# Substitutions in a minibinder against an Actinopolyspora SnoaL-like protein

The target is a SnoaL-like domain-containing protein from Actinopolyspora.

Target sequence: MDELTKLVERLREGFAAADPEILAELWAGDEDGLVYLAGERARPLRTRDEIARYYRQALDPVGSVDTAEVTDQLVEAGEEWGRAFFRFRFAGRDEASGERFDVDVRISIFAQIRDDRWVLVHYHESSPGPL

Starting binder sequence: MNKLIFDKEAEDSEGNKLPVRVELDENGKYIATITVDGKEKKAVAKEIDGALVVRFGSALVFIDEDGEVYPAYSNYSKYKFVAEQIAKAIYASR

Predicted starting complex, target first:
């Protein structure tokens, strides 16, 4: 299993556990040029601190997760950088109401090597329209 | 005694009118309910790390310190506009 495929699996695991600390640790530290664009947000998040806060805000309301699945994965990696594309299904129930959530998105990531570790520098998700 | 913040119908994305009630309790916690098919259900409505977060099923809405509204998921939820109304009502009450 190549390092970028392992990084995608760690991303899946963080969402499966609804654990914002697991997810935040996958990102580059204090560098320039981070991009996190979730859903239909008007503006991307640009720093690790902003991304970590977003993970806490988005995952705190999660009561349980029953689905966290990566499919249709394409990975292309060189020695110092790479990218992956995949479909991600994330479903469960919220904490307060028990209402089911079911998220089905397409994700593109870019990763680089920093201090001998593959870290995320770019995450962009989209979903199909109402069609 | 709880402070009433919002007690009106909110329209979902399909045009259905849903009763919505939002109160603030004595401990500073929001109590948000949405009535769906005659059954009251609670929504998440609370401050997390500088943002007001409202969640009901797949509808997840943030309002940041500047009042900008950010739906978190791009998947369409029929409750998105109801969650946004709850969030805006809380923000305006501050």

All structures and binding effects described here are computed predictions rather than measurements.

## Binder loops and neighbouring strands

Trial 1 introduces P71→E/N75→K into the binder, and predicted affinity falls. Both positions lie in a loop, where P71 only grazes target R41 and N75 has no stable partner. The variant cannot be placed reliably, so the cause is unclear. The parent sequence, meaning the best design so far, is kept until a variant outperforms it in silico.

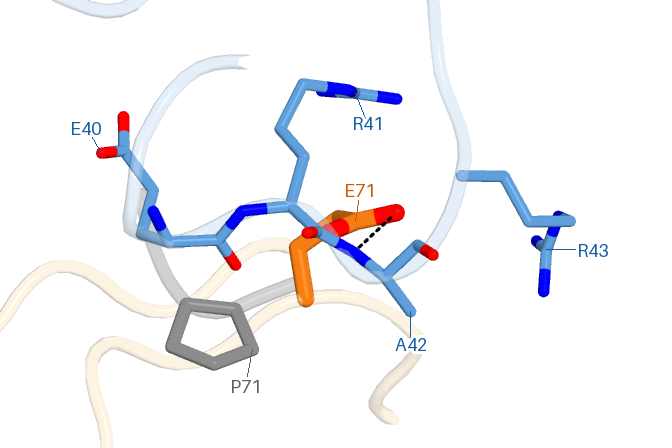
P71→E beside target E40, R41, A42 and R43, with the old side chain gray, the new one orange and target residues blue. Here and below, any dashes link polar atoms that lie close in one sampled model; the text counts only contacts that most of the models share.

In trial 2, A43→E/A72→I lowers predicted affinity sharply. Both loop alanines sit just within reach of the target, A43 near target A96 and A72 near target A38, G39, Y54 and E125. No dependable binding mode emerges, perhaps because one site lacks room for a larger side chain.

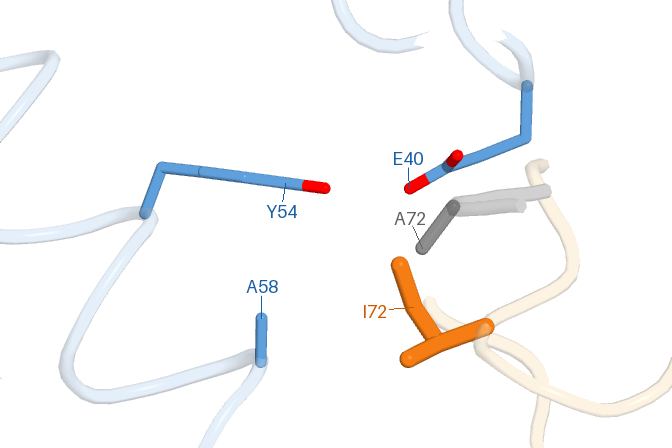
A72→I with target E40, Y54 and A58.

With K41→H/G57→I, trial 3 underperforms badly in silico. In the parent sequence, strand residue K41 forms a salt bridge with target E99, and the loop backbone at G57 hydrogen-bonds to target D94. The variant's position is uncertain, but histidine would weaken the charge pairing, and isoleucine could strain a turn suited to glycine.

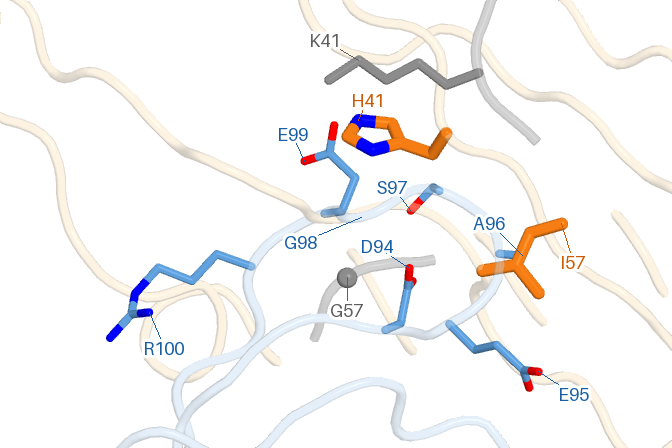
G57→I/K41→H near target D94 to R100, with the variant laid onto the earlier pose.

Trial 4 makes S58→D/N75→S, and predicted affinity rises. Like the serine, loop residue D58 rests against target F101 and hydrogen-bonds to the backbone of target D102, while S75 brushes target S127. Elsewhere, binder K46 gains a salt bridge with target E95, and binder Y76 settles against target G129 and P130. The benefit may therefore be indirect. Both substitutions enter the parent sequence.

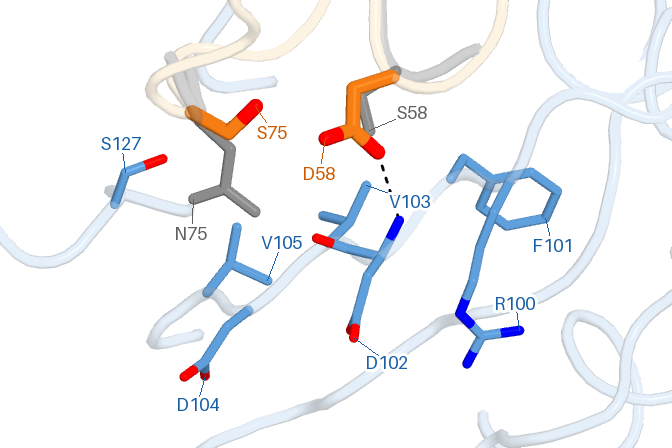
S58→D/N75→S with target R100 to V105 and S127.

F56→Y/P71→S, in trial 5, outperforms the parent sequence in silico. On its strand, Y56 lies against target S97 and E99 as phenylalanine did, and S71 stays marginal beside target R41. A hydroxyl may suit these polar neighbours, although the contacts offer no clear explanation. Both changes are carried forward.

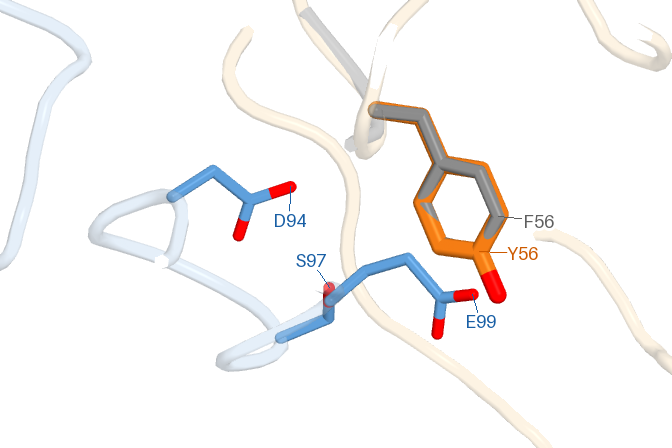
F56→Y with target D94, S97 and E99.

## The loop facing target residues 39 to 43

Predicted affinity falls in trial 6, with Y70→D/S74→Y. Whereas Y70 only skims target R41 and R43, D70 forms a salt bridge with R41 and a hydrogen bond to the target A42 backbone. Y74, like the serine, finds no lasting partner. Across the interface, binder K42 loses target A96, and binder V44 and K46 lose target E95, which may outweigh the new charge pair.

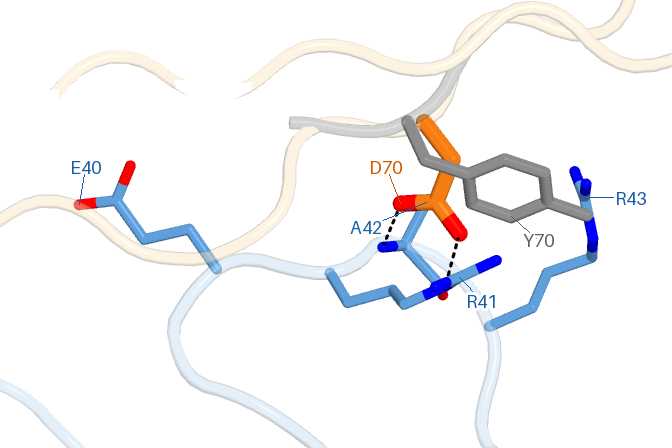
Y70→D with target E40, R41, A42 and R43.

Trial 7 tests S74→Y/S75→N and underperforms heavily in silico. S74 has no stable contact in this parent sequence, but S75 now hydrogen-bonds to target E40. Disturbing that bond could be costly, though the variant is too poorly placed to confirm this.

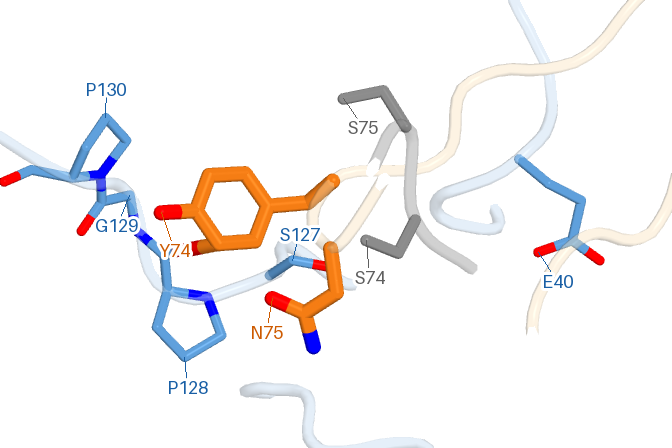
S74→Y/S75→N with target E40 and S127 to P130.

A43→I/S74→T brings a steep fall in predicted affinity in trial 8. A43 merely grazes target A96, S74 is unengaged, and the new complex is unresolved. As in trial 2, position 43 is enlarged, which suggests limited space there, but neither trial isolates it.

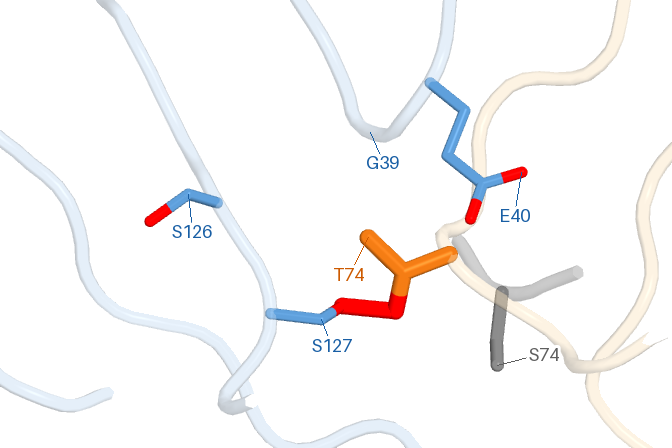
S74→T with target G39, E40, S126 and S127.

## The central strands and their surroundings

In trial 9, R55→Q/E84→D leaves predicted affinity essentially unchanged, and the parent sequence stays. Strand residue R55 lies against target P61, D94 and F101, and glutamine keeps P61 and D94. Helix position 84 makes no steady contact in either form. A shorter, neutral polar chain thus seems tolerable at 55 in this setting.

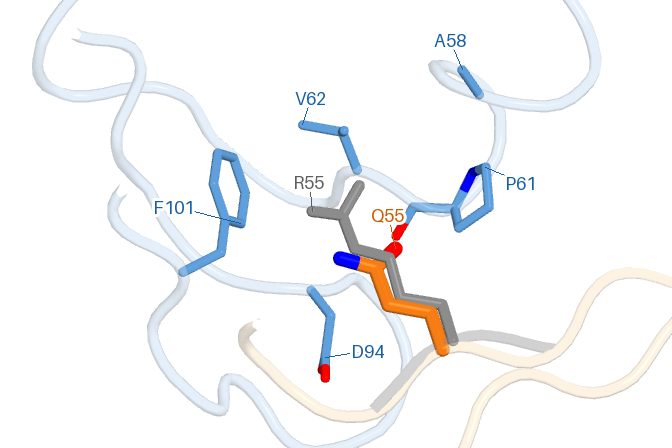
R55→Q with target A58, P61, V62, D94 and F101.

Trial 10, K46→D/R55→V, underperforms by a wide margin in silico. Strand residue K46 forms salt bridges with target D60 and E95, so aspartate would replace attraction with repulsion. Valine also lacks the reach of R55. Both explanations are inferences, since the variant has no trustworthy placement.

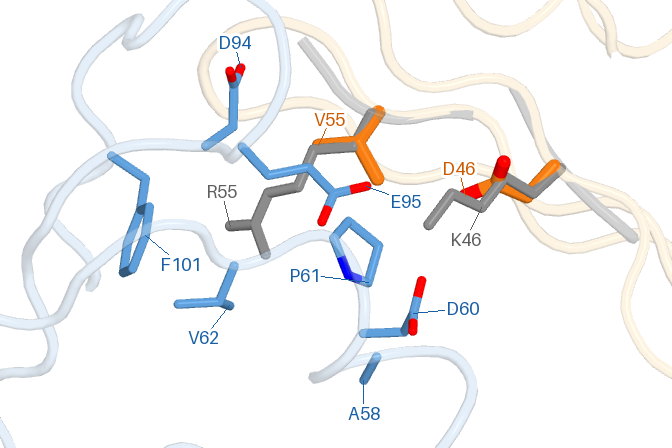
R55→V/K46→D near target D60, P61, D94, E95 and F101, with the variant laid onto the earlier pose.

Predicted affinity rises with Y70→Q/K80→Y in trial 11. In place of tyrosine's faint contacts with target R41 and R43, Q70 makes a main-chain hydrogen bond with target A42, and binder A72 makes another with target E40. Binder L60 and F62 gain target E40 and R41 respectively, while binder Y73 leaves target V103 and binder S75 loses its bond to target E40. Helix position 80 remains out of contact. The loop appears to reseat for backbone pairing, and both substitutions join the parent sequence.

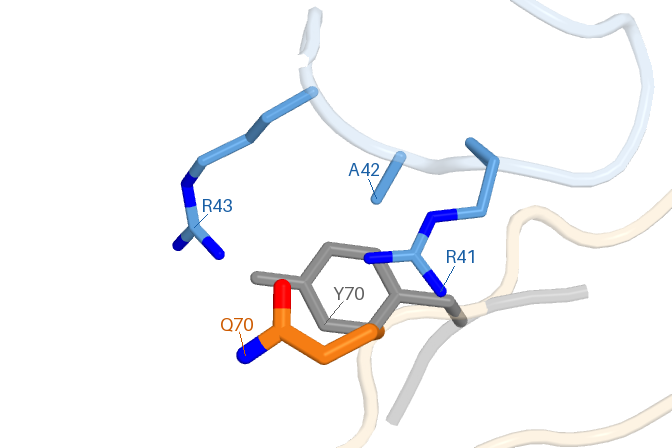
Y70→Q with target R41, A42 and R43.

For K42→R/R55→Y, trial 12 shows a large drop in predicted affinity and no credible complex. Strand residue K42 only brushes target S97, whereas R55 now hydrogen-bonds to the target A58 backbone as well as contacting target P61, D94 and F101. A rigid ring may fit poorly where that flexible chain lies.

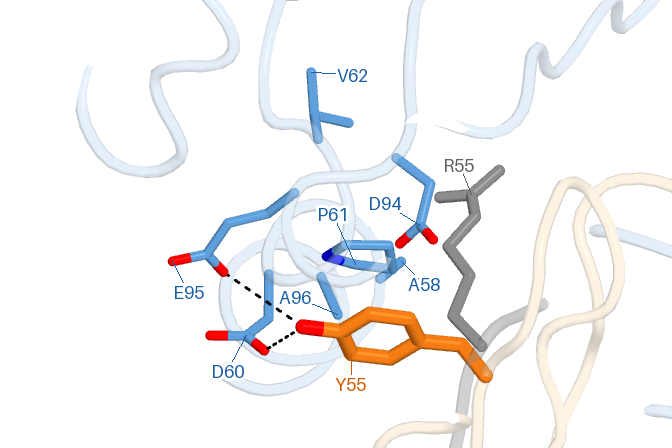
R55→Y with target A58, D60 to V62 and D94 to A96.

Trial 13 combines R55→L/E68→Y and strongly underperforms in silico. Leucine keeps target P61 and D94 but loses F101 and the A58 hydrogen bond, while loop position 68 stays at the fringe of target R43. Despite new contacts elsewhere, binder G57, L60 and F62 lose target D94, E40 and R41 respectively. Hydrophobic bulk alone seems insufficient at 55.

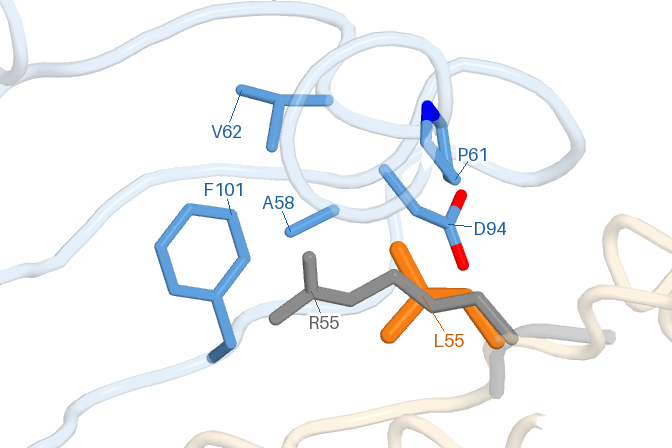
R55→L with target A58, P61, V62, D94 and F101.

With Y56→R/Q70→W in trial 14, predicted affinity falls steeply. Arginine could in principle pair with target E99, but it removes the ring resting there, and tryptophan may crowd the backbone bond between binder Q70 and target A42. The model is too uncertain to separate these possibilities.

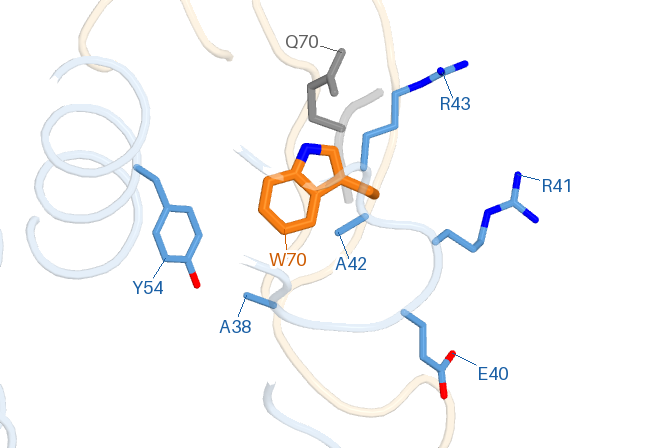
Q70→W with target A38, E40 to R43 and Y54.

Trial 15, R55→Q/Y56→A, also underperforms severely in silico and yields no reliable geometry. Because Q55 is tolerated in trial 9, suspicion falls on removing the ring from target E99. However, the parent sequence has since changed, and R55's bond to target A58 may matter too.

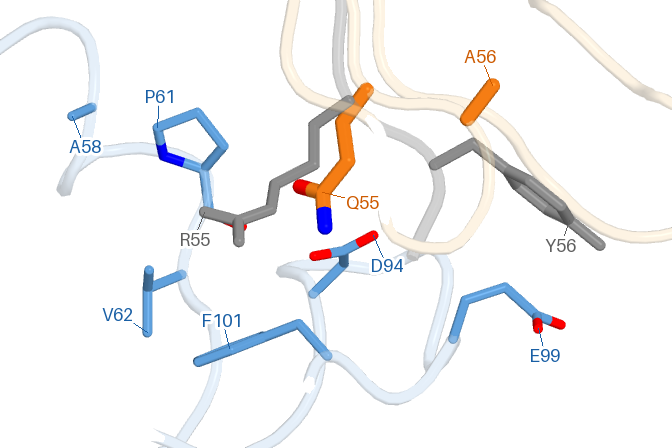
R55→Q/Y56→A near target A58, P61, D94, E99 and F101, with the variant laid onto the earlier pose.

K46→F/F62→Y cuts predicted affinity greatly in trial 16, leaving the binding mode undetermined. Phenylalanine cannot replace the salt bridges from K46 to target D60 and E95. Strand residue F62 nestles among target R41, Y54, Q57 and A58, where an added hydroxyl may not fit.

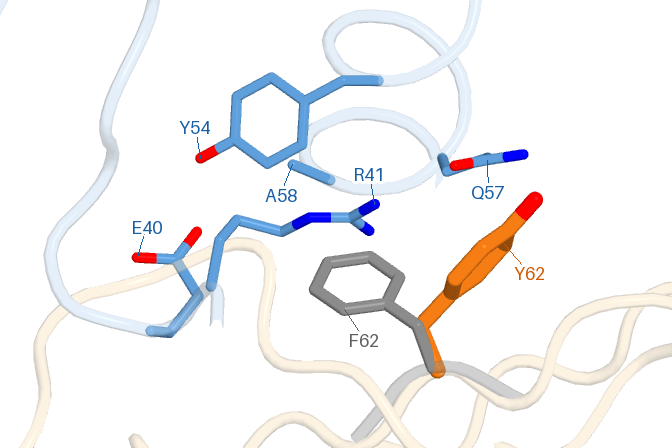
F62→Y near target E40, R41, Y54, Q57 and A58, with the variant laid onto the earlier pose.

In trial 17, R55→G/A72→S produces a large fall in predicted affinity. Glycine retains only a faint approach to target D94, and S72 lacks alanine's main-chain bond with target E40. Binder K46 also loses target E95, and binder I48 and D49 lose close contact with target R56, suggesting a broadly loosened interface.

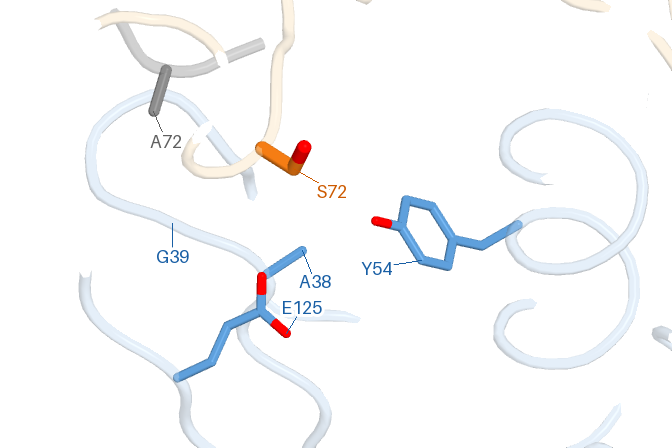
A72→S with target A38, G39, Y54 and E125, with the old binder laid onto the new pose.

## The rims of the interface

Trial 18 revisits S74→Y/S75→N, and predicted affinity rises. Neither serine has a steady partner in this parent sequence. Y74 now lies against target G39 and E40, N75 grazes target D102 and V103, and binder K41 gains target S97. The contrast with trial 7 traces to the intervening Y70→Q/K80→Y, which plausibly positions the loop for tyrosine and frees S75 from target E40. Both substitutions are retained.

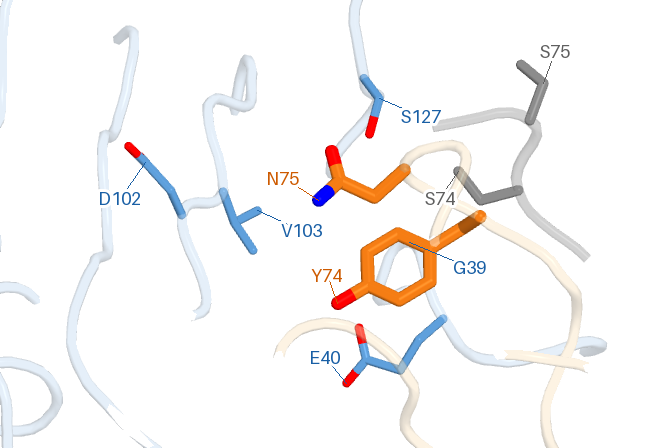
S74→Y/S75→N with target G39, E40, D102, V103 and S127.

V44→N/E68→Q, in trial 19, performs on a par with the parent sequence in silico and is not adopted. Strand residue N44 keeps valine's contacts with target P61 and A96 but loses E95, and the previously unengaged position 68 just reaches target R43. Binder K41 and K42 lose target S97 and binder K46 loses target E95, possibly offset as K42 meets target A96 and binder Y56 meets target S97.

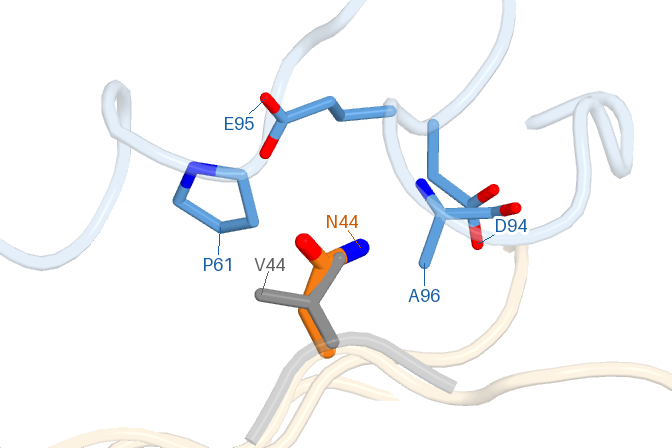
V44→N with target P61, D94, E95 and A96.

## The interface as a whole

The best design is that of trial 18, which far outperforms the start in silico and has a confidently modelled interface. It carries F56→Y/S58→D/Y70→Q/P71→S/S74→Y/K80→Y, with position 75 restored to asparagine.

Final binder sequence: MNKLIFDKEAEDSEGNKLPVRVELDENGKYIATITVDGKEKKAVAKEIDGALVVRYGDALVFIDEDGEVQSAYYNYSKYYFVAEQIAKAIYASR

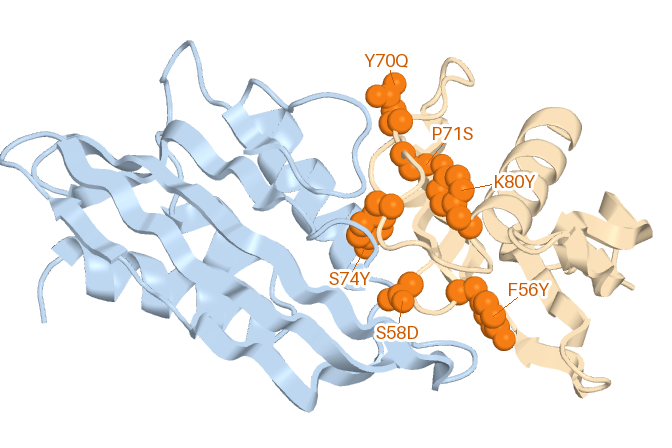
The final complex, with the target pale blue, the binder pale orange and side chains that differ from the start as orange spheres.

The predictions favor a binder that holds both the target's 53–60 helix and its 94–102 segment. Binder K46 supplies positive charge to target D60 and E95, D49 supplies negative charge to target R56, and hydrophobic I48, V53, L60 and F62 cover the helix. Position 55 favors a long polar chain, with an aromatic ring at 56 against target E99, glycine at 57 beside target D94, and a small hydrogen-bonding residue at 58 by target D102.

At the target's 39–43 loop, the predictions favor backbone pairing through binder Q70 and A72, with tyrosine at 74 only in that setting. They disfavor variants that enlarge 43, 57 or 72, remove the charge at 46 or the ring at 56, or put glycine or a hydrophobic residue at 55, as well as a new salt bridge gained at the expense of existing contacts. Because every trial pairs its substitutions, these preferences at single positions remain inferences.